Mutational analysis of a minibinder against a sugar ABC transporter permease

Target, a sugar ABC transporter permease from Cyanophyceae: MANVSNVKLIIGFNDPDLDDEEKNEQAQKLLQEIRELDEIEAAELLPDPNPPAGNKAFGGILAGFLMAEVSPANLKKLFGFLSDRFGNKPMKLKVKATDGRELEIEASSKEEFEYIKQQAQEFLNKQ

Starting binder, 64 residues: SPSVRAEVEFGFGGLVLEVALVQPLPEGASEAERRRAEREVTAFALRIVENHEEWYPPAYERAQ

The site comprised two target strand edges, at I10 to G12 and K92 to K96, and a hydrophobic surface including L75, F79, F86, M91 and F113, bordered by lysines. The binder paired a strand with each edge and laid its helix across the surface. All structures and outcomes described here were computed rather than measured, with designs judged at the predicted interface.

Round 1 tested G13D+L15V. Binder G13 made backbone hydrogen bonds with target F86 and G87, and L15 lay against target I11, F13 and F86. The predicted binding verdict was neutral. D13 kept those bonds and reached target K89, while the shorter V15 lost target I11, possibly offsetting changes.

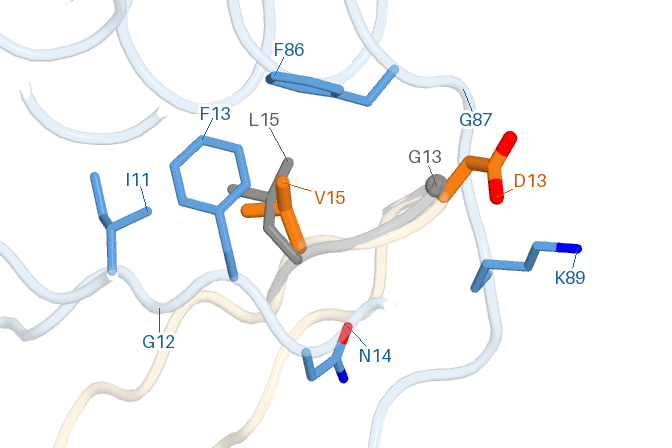
G13D+L15V near target I11, F13, F86 and K89, with old side chains gray, new ones orange and target residues blue. These views use one predicted model apiece and draw its polar contacts as dashes; the description keeps to bonds found in a majority of the models.

Round 2 tested E53L+W55A in the helix. E53 touched target F113 near the like-charged E114, and W55 covered target L75, K76 and F79. Predicted recognition was about equal to that of the running best, still the starting design. L53 added target M91, S109 and K110, whereas A55 made no lasting contact, so a gain may have masked a loss.

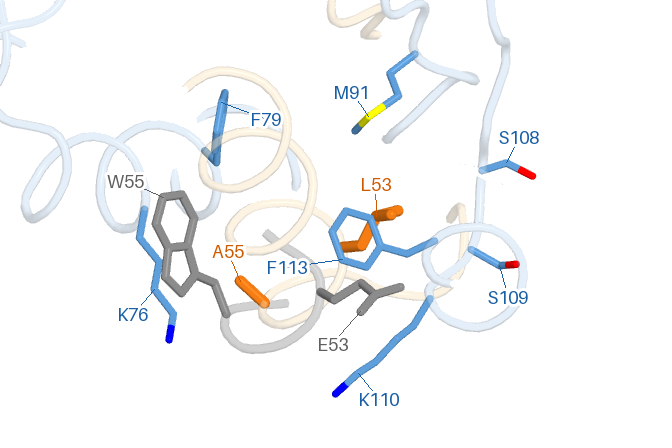
E53L+W55A near target K76, F79, M91 and F113.

Round 3 tested E53L+P58K, pairing the same leucine with replacement of a proline that had no stable target contact. The target was predicted to be engaged about as well as by the running best. L53 met target K110 and F113, and K58 reached target S83 and G87, without evident benefit.

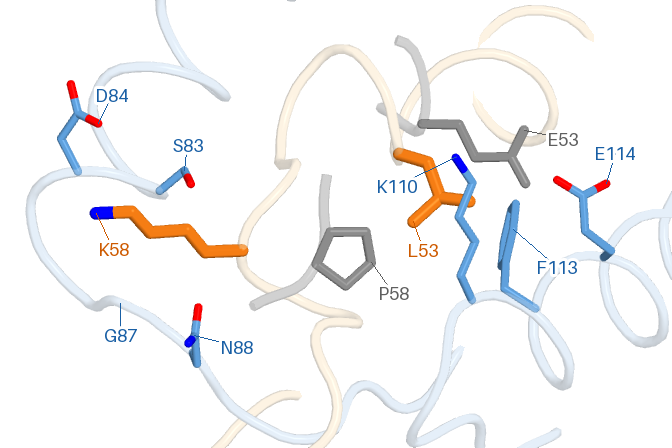
E53L+P58K near target S83, G87, K110 and F113.

Round 4 tested G11E+T42D+N51D. G11, in the first strand, bonded to the backbone of target K89 and P90; in the helix, T42 touched target L124 and N51 had no regular partner. Predicted binding improved greatly, and this variant became the running best. The strand pairing slid by two residues, placing binder E7, E9 and E11 opposite target K96, K94 and K92. D42 hydrogen-bonded to the side chain and backbone of target T98, while D51 stayed free. Matching glutamates to lysines and anchoring the helix plausibly both helped, although no mutation was isolated.

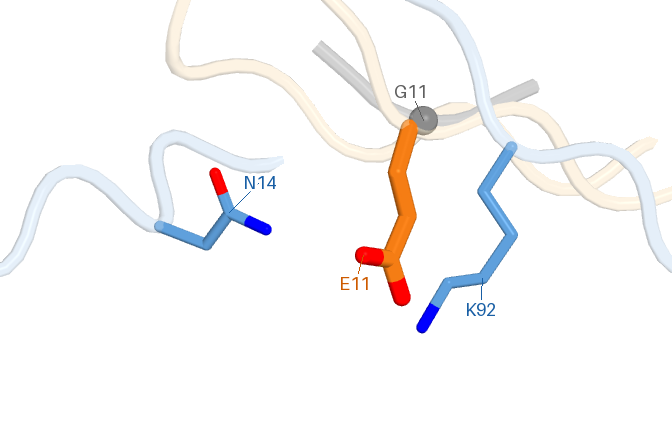
G11E near target N14 and K92, with the old binder laid onto the new pose.

Round 5 tested Y56M, at a helix tyrosine contacting target M91, A107 to S109 and F113. The variant was expected to bind about as well as the running best. M56 lay against target S83 and K89 instead, suggesting that this part of the helix could find alternative partners.

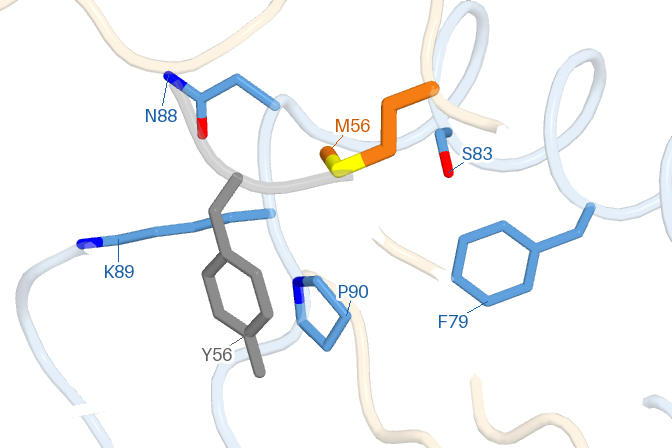
Y56M near target S83 and K89, with the old binder laid onto the new pose.

Round 6 tested E11H+P57E. E11 paired with target K92, while P57 contacted target N88 and K110. The modelled interaction was essentially unaffected. H11 retained the K92 backbone bond and packing, and E57 had no persistent contact. A negative charge at position 11 therefore seemed dispensable here.

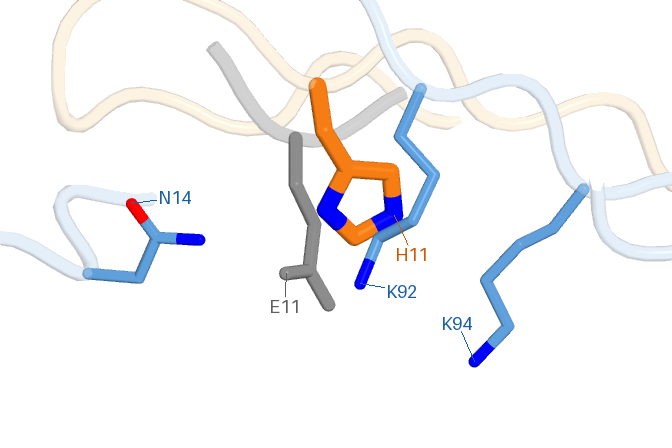
E11H near target N14, K92 and K94.

Round 7 tested L15I+V16A+I48A. In the second strand, L15 touched target I11, F13 and F86, and V16 paired with target G12; helix residue I48 rested on target L75 and F79. The predicted verdict was strongly unfavorable. Their respective contacts with I11, G12 and L75 disappeared. Thinner hydrophobic packing and alanine's weak strand preference probably contributed.

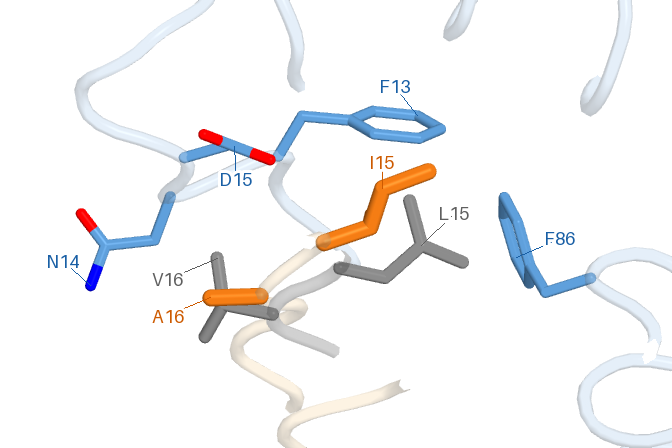
L15I+V16A near target F13, N14 and F86, with the old binder laid onto the new pose.

Round 8 tested W55V. The tryptophan lay against target F79, S83 and M91 and hydrogen-bonded to the F79 backbone. Predicted recognition improved over the running best, and the mutation was carried forward. V55 settled on target K76, F79 and G80, while binder D51 and E53 reached target K76 and K117, respectively. The compact side chain may have seated the helix better, despite some lost second-strand contacts.

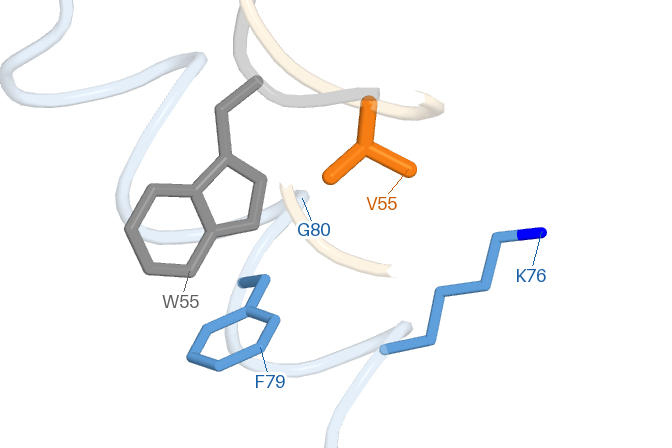
W55V near target K76, F79 and G80, with the old binder laid onto the new pose.

Round 9 tested E11M+E18Q, at glutamates whose backbones paired with target K92 and I10. The target was predicted to be engaged worse than by the running best. Both pairings survived, so local contacts did not explain the result. Losing negative charge against a lysine-rich site might have mattered, although position 11 had tolerated histidine.

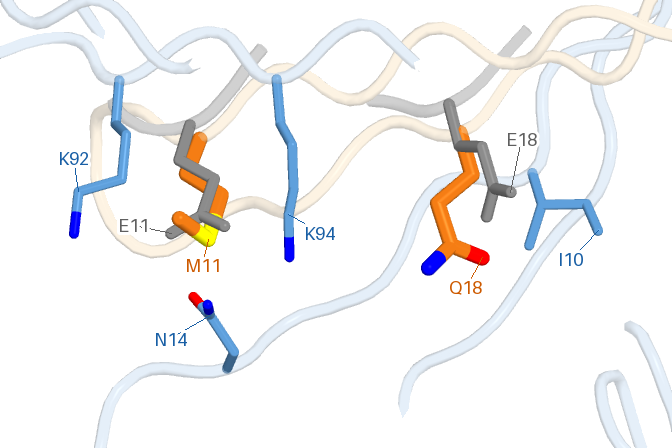
E11M+E18Q near target I10, K92 and K94.

Round 10 tested A6V+G14N+Y56F. A6 touched target A97, loop residue G14 bonded to the backbone of target N14, and Y56 contacted target S83, G87, M91 and F113 while bonding to the N88 backbone. Predicted binding worsened greatly. The complex could not be modelled reliably, leaving the new contacts unknown. Strand crowding, loss of glycine's flexibility and removal of the tyrosine hydroxyl were all possible causes.

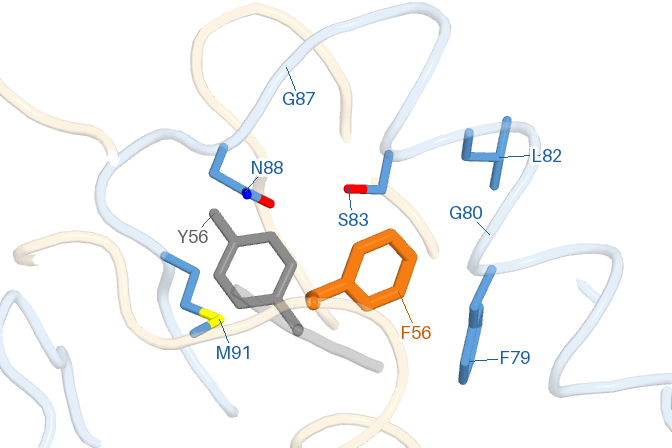
Y56F with target S83, G87, N88 and M91.

Round 11 tested L46K+E54H+E61K in the helix. L46 lay on target A120, Q121 and L124, E54 formed a salt bridge with target K76, and E61 had no fixed partner. The variant was expected to bind far less tightly than the running best. K46 lost A120, and H54 exchanged the salt bridge for contact with target G80. Charging a hydrophobic contact and making the helix more positive probably suited this site poorly.

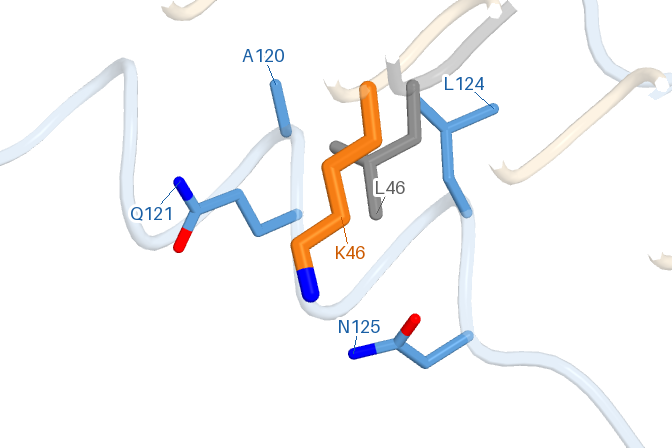
L46K near target A120, Q121 and L124.

Round 12 tested D42V+E61Q. D42 hydrogen-bonded to target T98 and touched L124, while E61 remained unengaged. The modelled interaction was strongly disfavored. V42 touched target V95 and L124 without the T98 bonds, and the first strand slipped back to its original pairing. Because binder E11 was still present, this suggested that D42 helped hold the shifted pose.

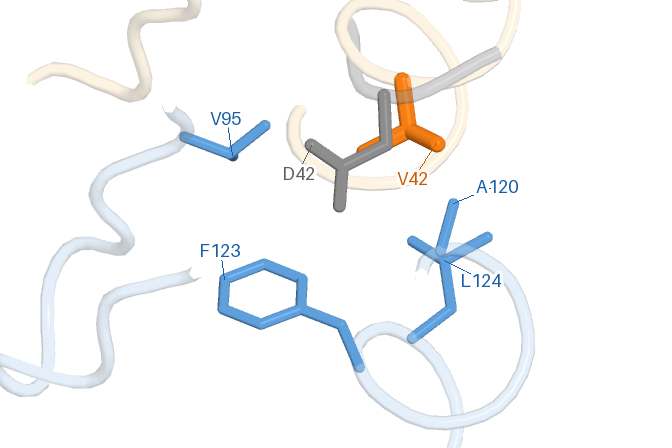
D42V near target V95 and L124, with the old binder laid onto the new pose.

Round 13 tested E11D+E18G, again at the residues paired with target K92 and I10. The predicted verdict was unfavorable. Both backbone pairings persisted and D11 bonded to target N14, but binder F12 lost target L82 and M91. Aspartate and glycine are poor strand formers, which may have disturbed neighboring packing.

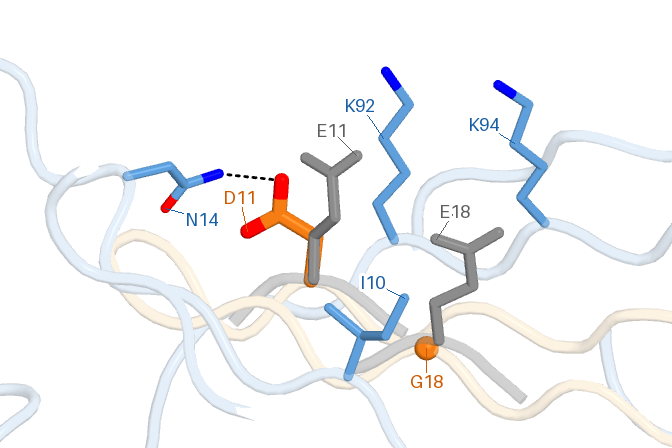
E11D+E18G near target I10, N14 and K92.

Round 14 tested F44Y+E53D+V55L. F44 touched target V7 and P72, E53 touched target K117, and V55 sat on target K76, F79 and G80. Predicted recognition was poorer than in the running best. Y44 added target M1 and V4, D53 approached the like-charged target E114, and L55 traded K76 and G80 for target M91. Binder E54 also lost its salt bridge. Repulsion and altered helix packing were plausible causes.

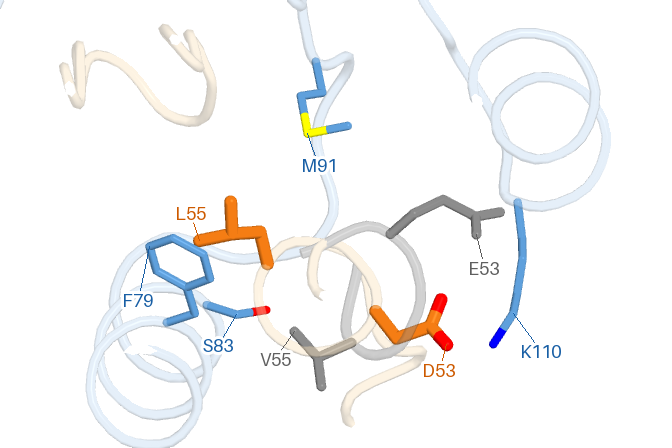
E53D+V55L near target F79, S83, M91 and K110, with the old binder laid onto the new pose.

Round 15 tested L15V+D51Q. L15 contacted target I11, F13 and F86, and D51 lay against target K76. The target was predicted to be engaged less well than by the running best. V15 again fell short of I11, and Q51 moved to target F79. Since L15V had been tolerated in round 1, the lost charge beside K76 may have mattered, though the pose and accompanying mutation differed.

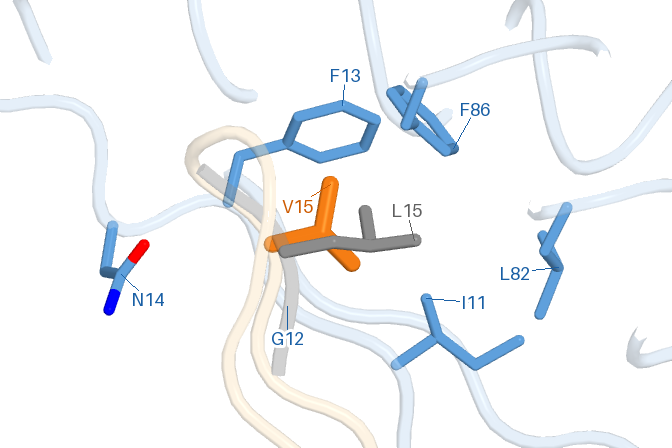
L15V near target I11, F13 and F86.

Round 16 tested F12L+E54V. F12, ending the first strand, nestled among target L82, F86, G87 and M91, and E54 was salt-bridged to target K76. Predicted binding worsened sharply. L12 only grazed its surroundings, and V54 shifted to target F79, G80 and S83. Aromatic packing and a charge pair were lost together, and either could have been responsible.

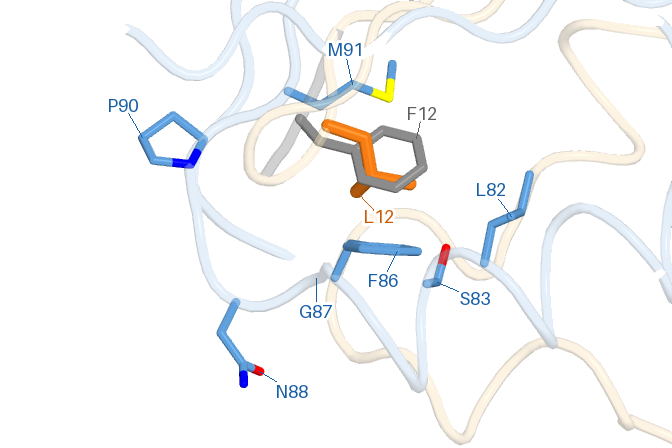
F12L near target L82, F86, G87 and M91.

Round 17 tested V16T+E53L. V16 paired with target G12, and E53 touched target K117. The variant was expected to bind more tightly than the running best, and replaced it. T16 kept the pairing and added a hydrogen bond to target N14, while L53 contacted target I116 and K117. Threonine offers a hydroxyl while keeping valine's strand-favoring branching, and leucine suits a nonpolar neighbor. Either could have helped, although E53L combinations had been neutral in the starting design.

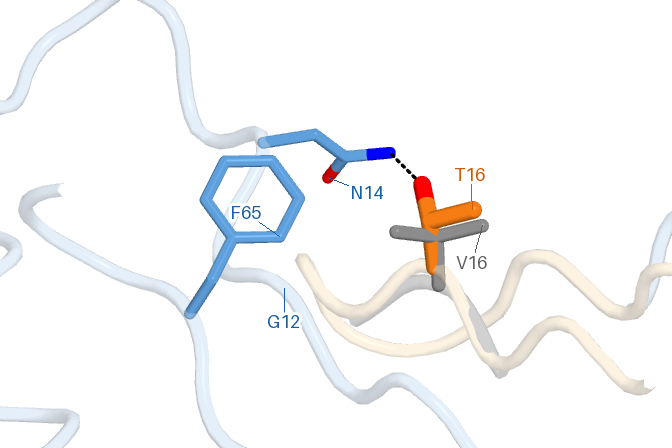
V16T near target G12, N14 and F65.

Round 18 tested E9F+E38D+I48M. E9 paired with target K94, E38 touched target T98, and I48 rested on target L75 and F79. The modelled interaction was disfavored. Each new residue kept the same partners, leaving the cause unclear, though the charge opposite K94 was gone and binder T16 lost its bond to target N14.

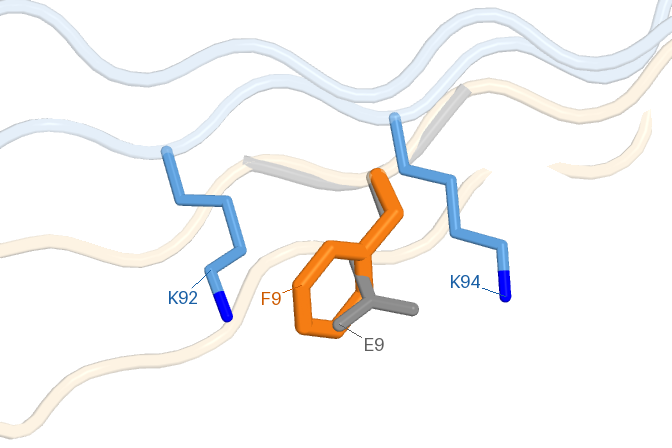
E9F near target K92 and K94.

Round 19 tested V55A, at the valine touching target K76, F79 and G80. The predicted verdict was unfavorable. A55 retained only F79. Alanine was probably too small for this patch in the shifted pose, where tryptophan had seemed too bulky.

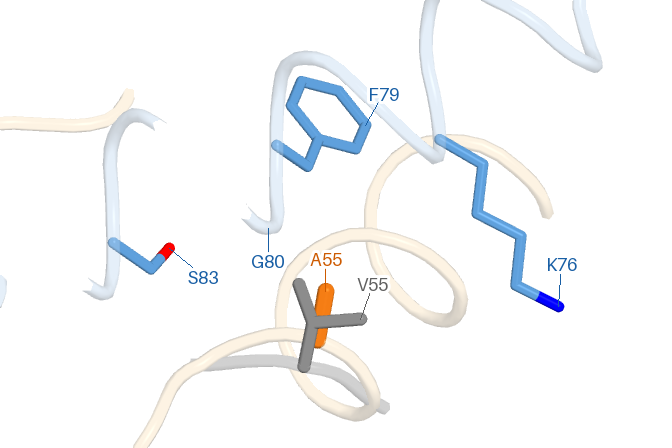
V55A near target K76, F79, G80 and S83.

The overall best design came from round 17, carried G11E+V16T+T42D+N51D+E53L+W55V, and was predicted to bind far better than the start.

Its sequence: SPSVRAEVEFEFGGLTLEVALVQPLPEGASEAERRRAEREVDAFALRIVEDHLEVYPPAYERAQ

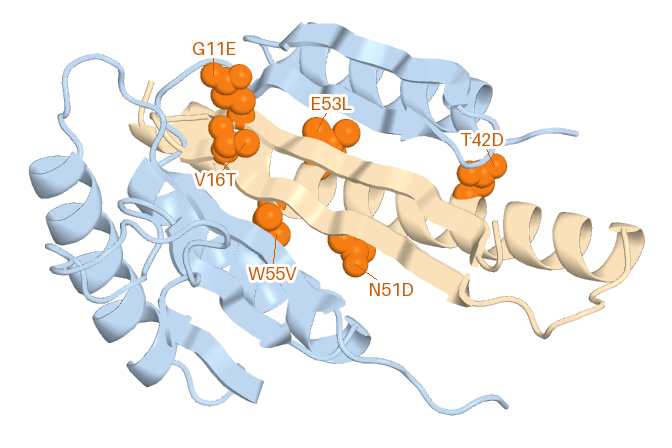
The whole final complex, with the target pale blue, the binder pale orange and side chains differing from the start as orange spheres.

The predictions favored a binder that paired with both target strand edges, with binder positions 7, 9 and 11 facing target K96, K94 and K92. Glutamates suited that row, although histidine was tolerated at 11. The favored polar contacts were aspartate at 42 bonding to target T98, threonine at 16 bonding to target N14, and acids at 51 and 54 beside target K76. The favored packing used phenylalanine at 12 and leucine at 15 around target F86, aliphatic residues at 46, 48 and 53 against the target helices, and a mid-sized valine at 55 over target F79.

The predictions argued against positive charge on the binder helix, poor strand formers in the paired strands, and shrinking the hydrophobic anchors. They also supported retaining binder A6, G14 and Y56. Apart from the size preference at position 55, these lessons rested largely on combined mutations and remained inferences for any single residue.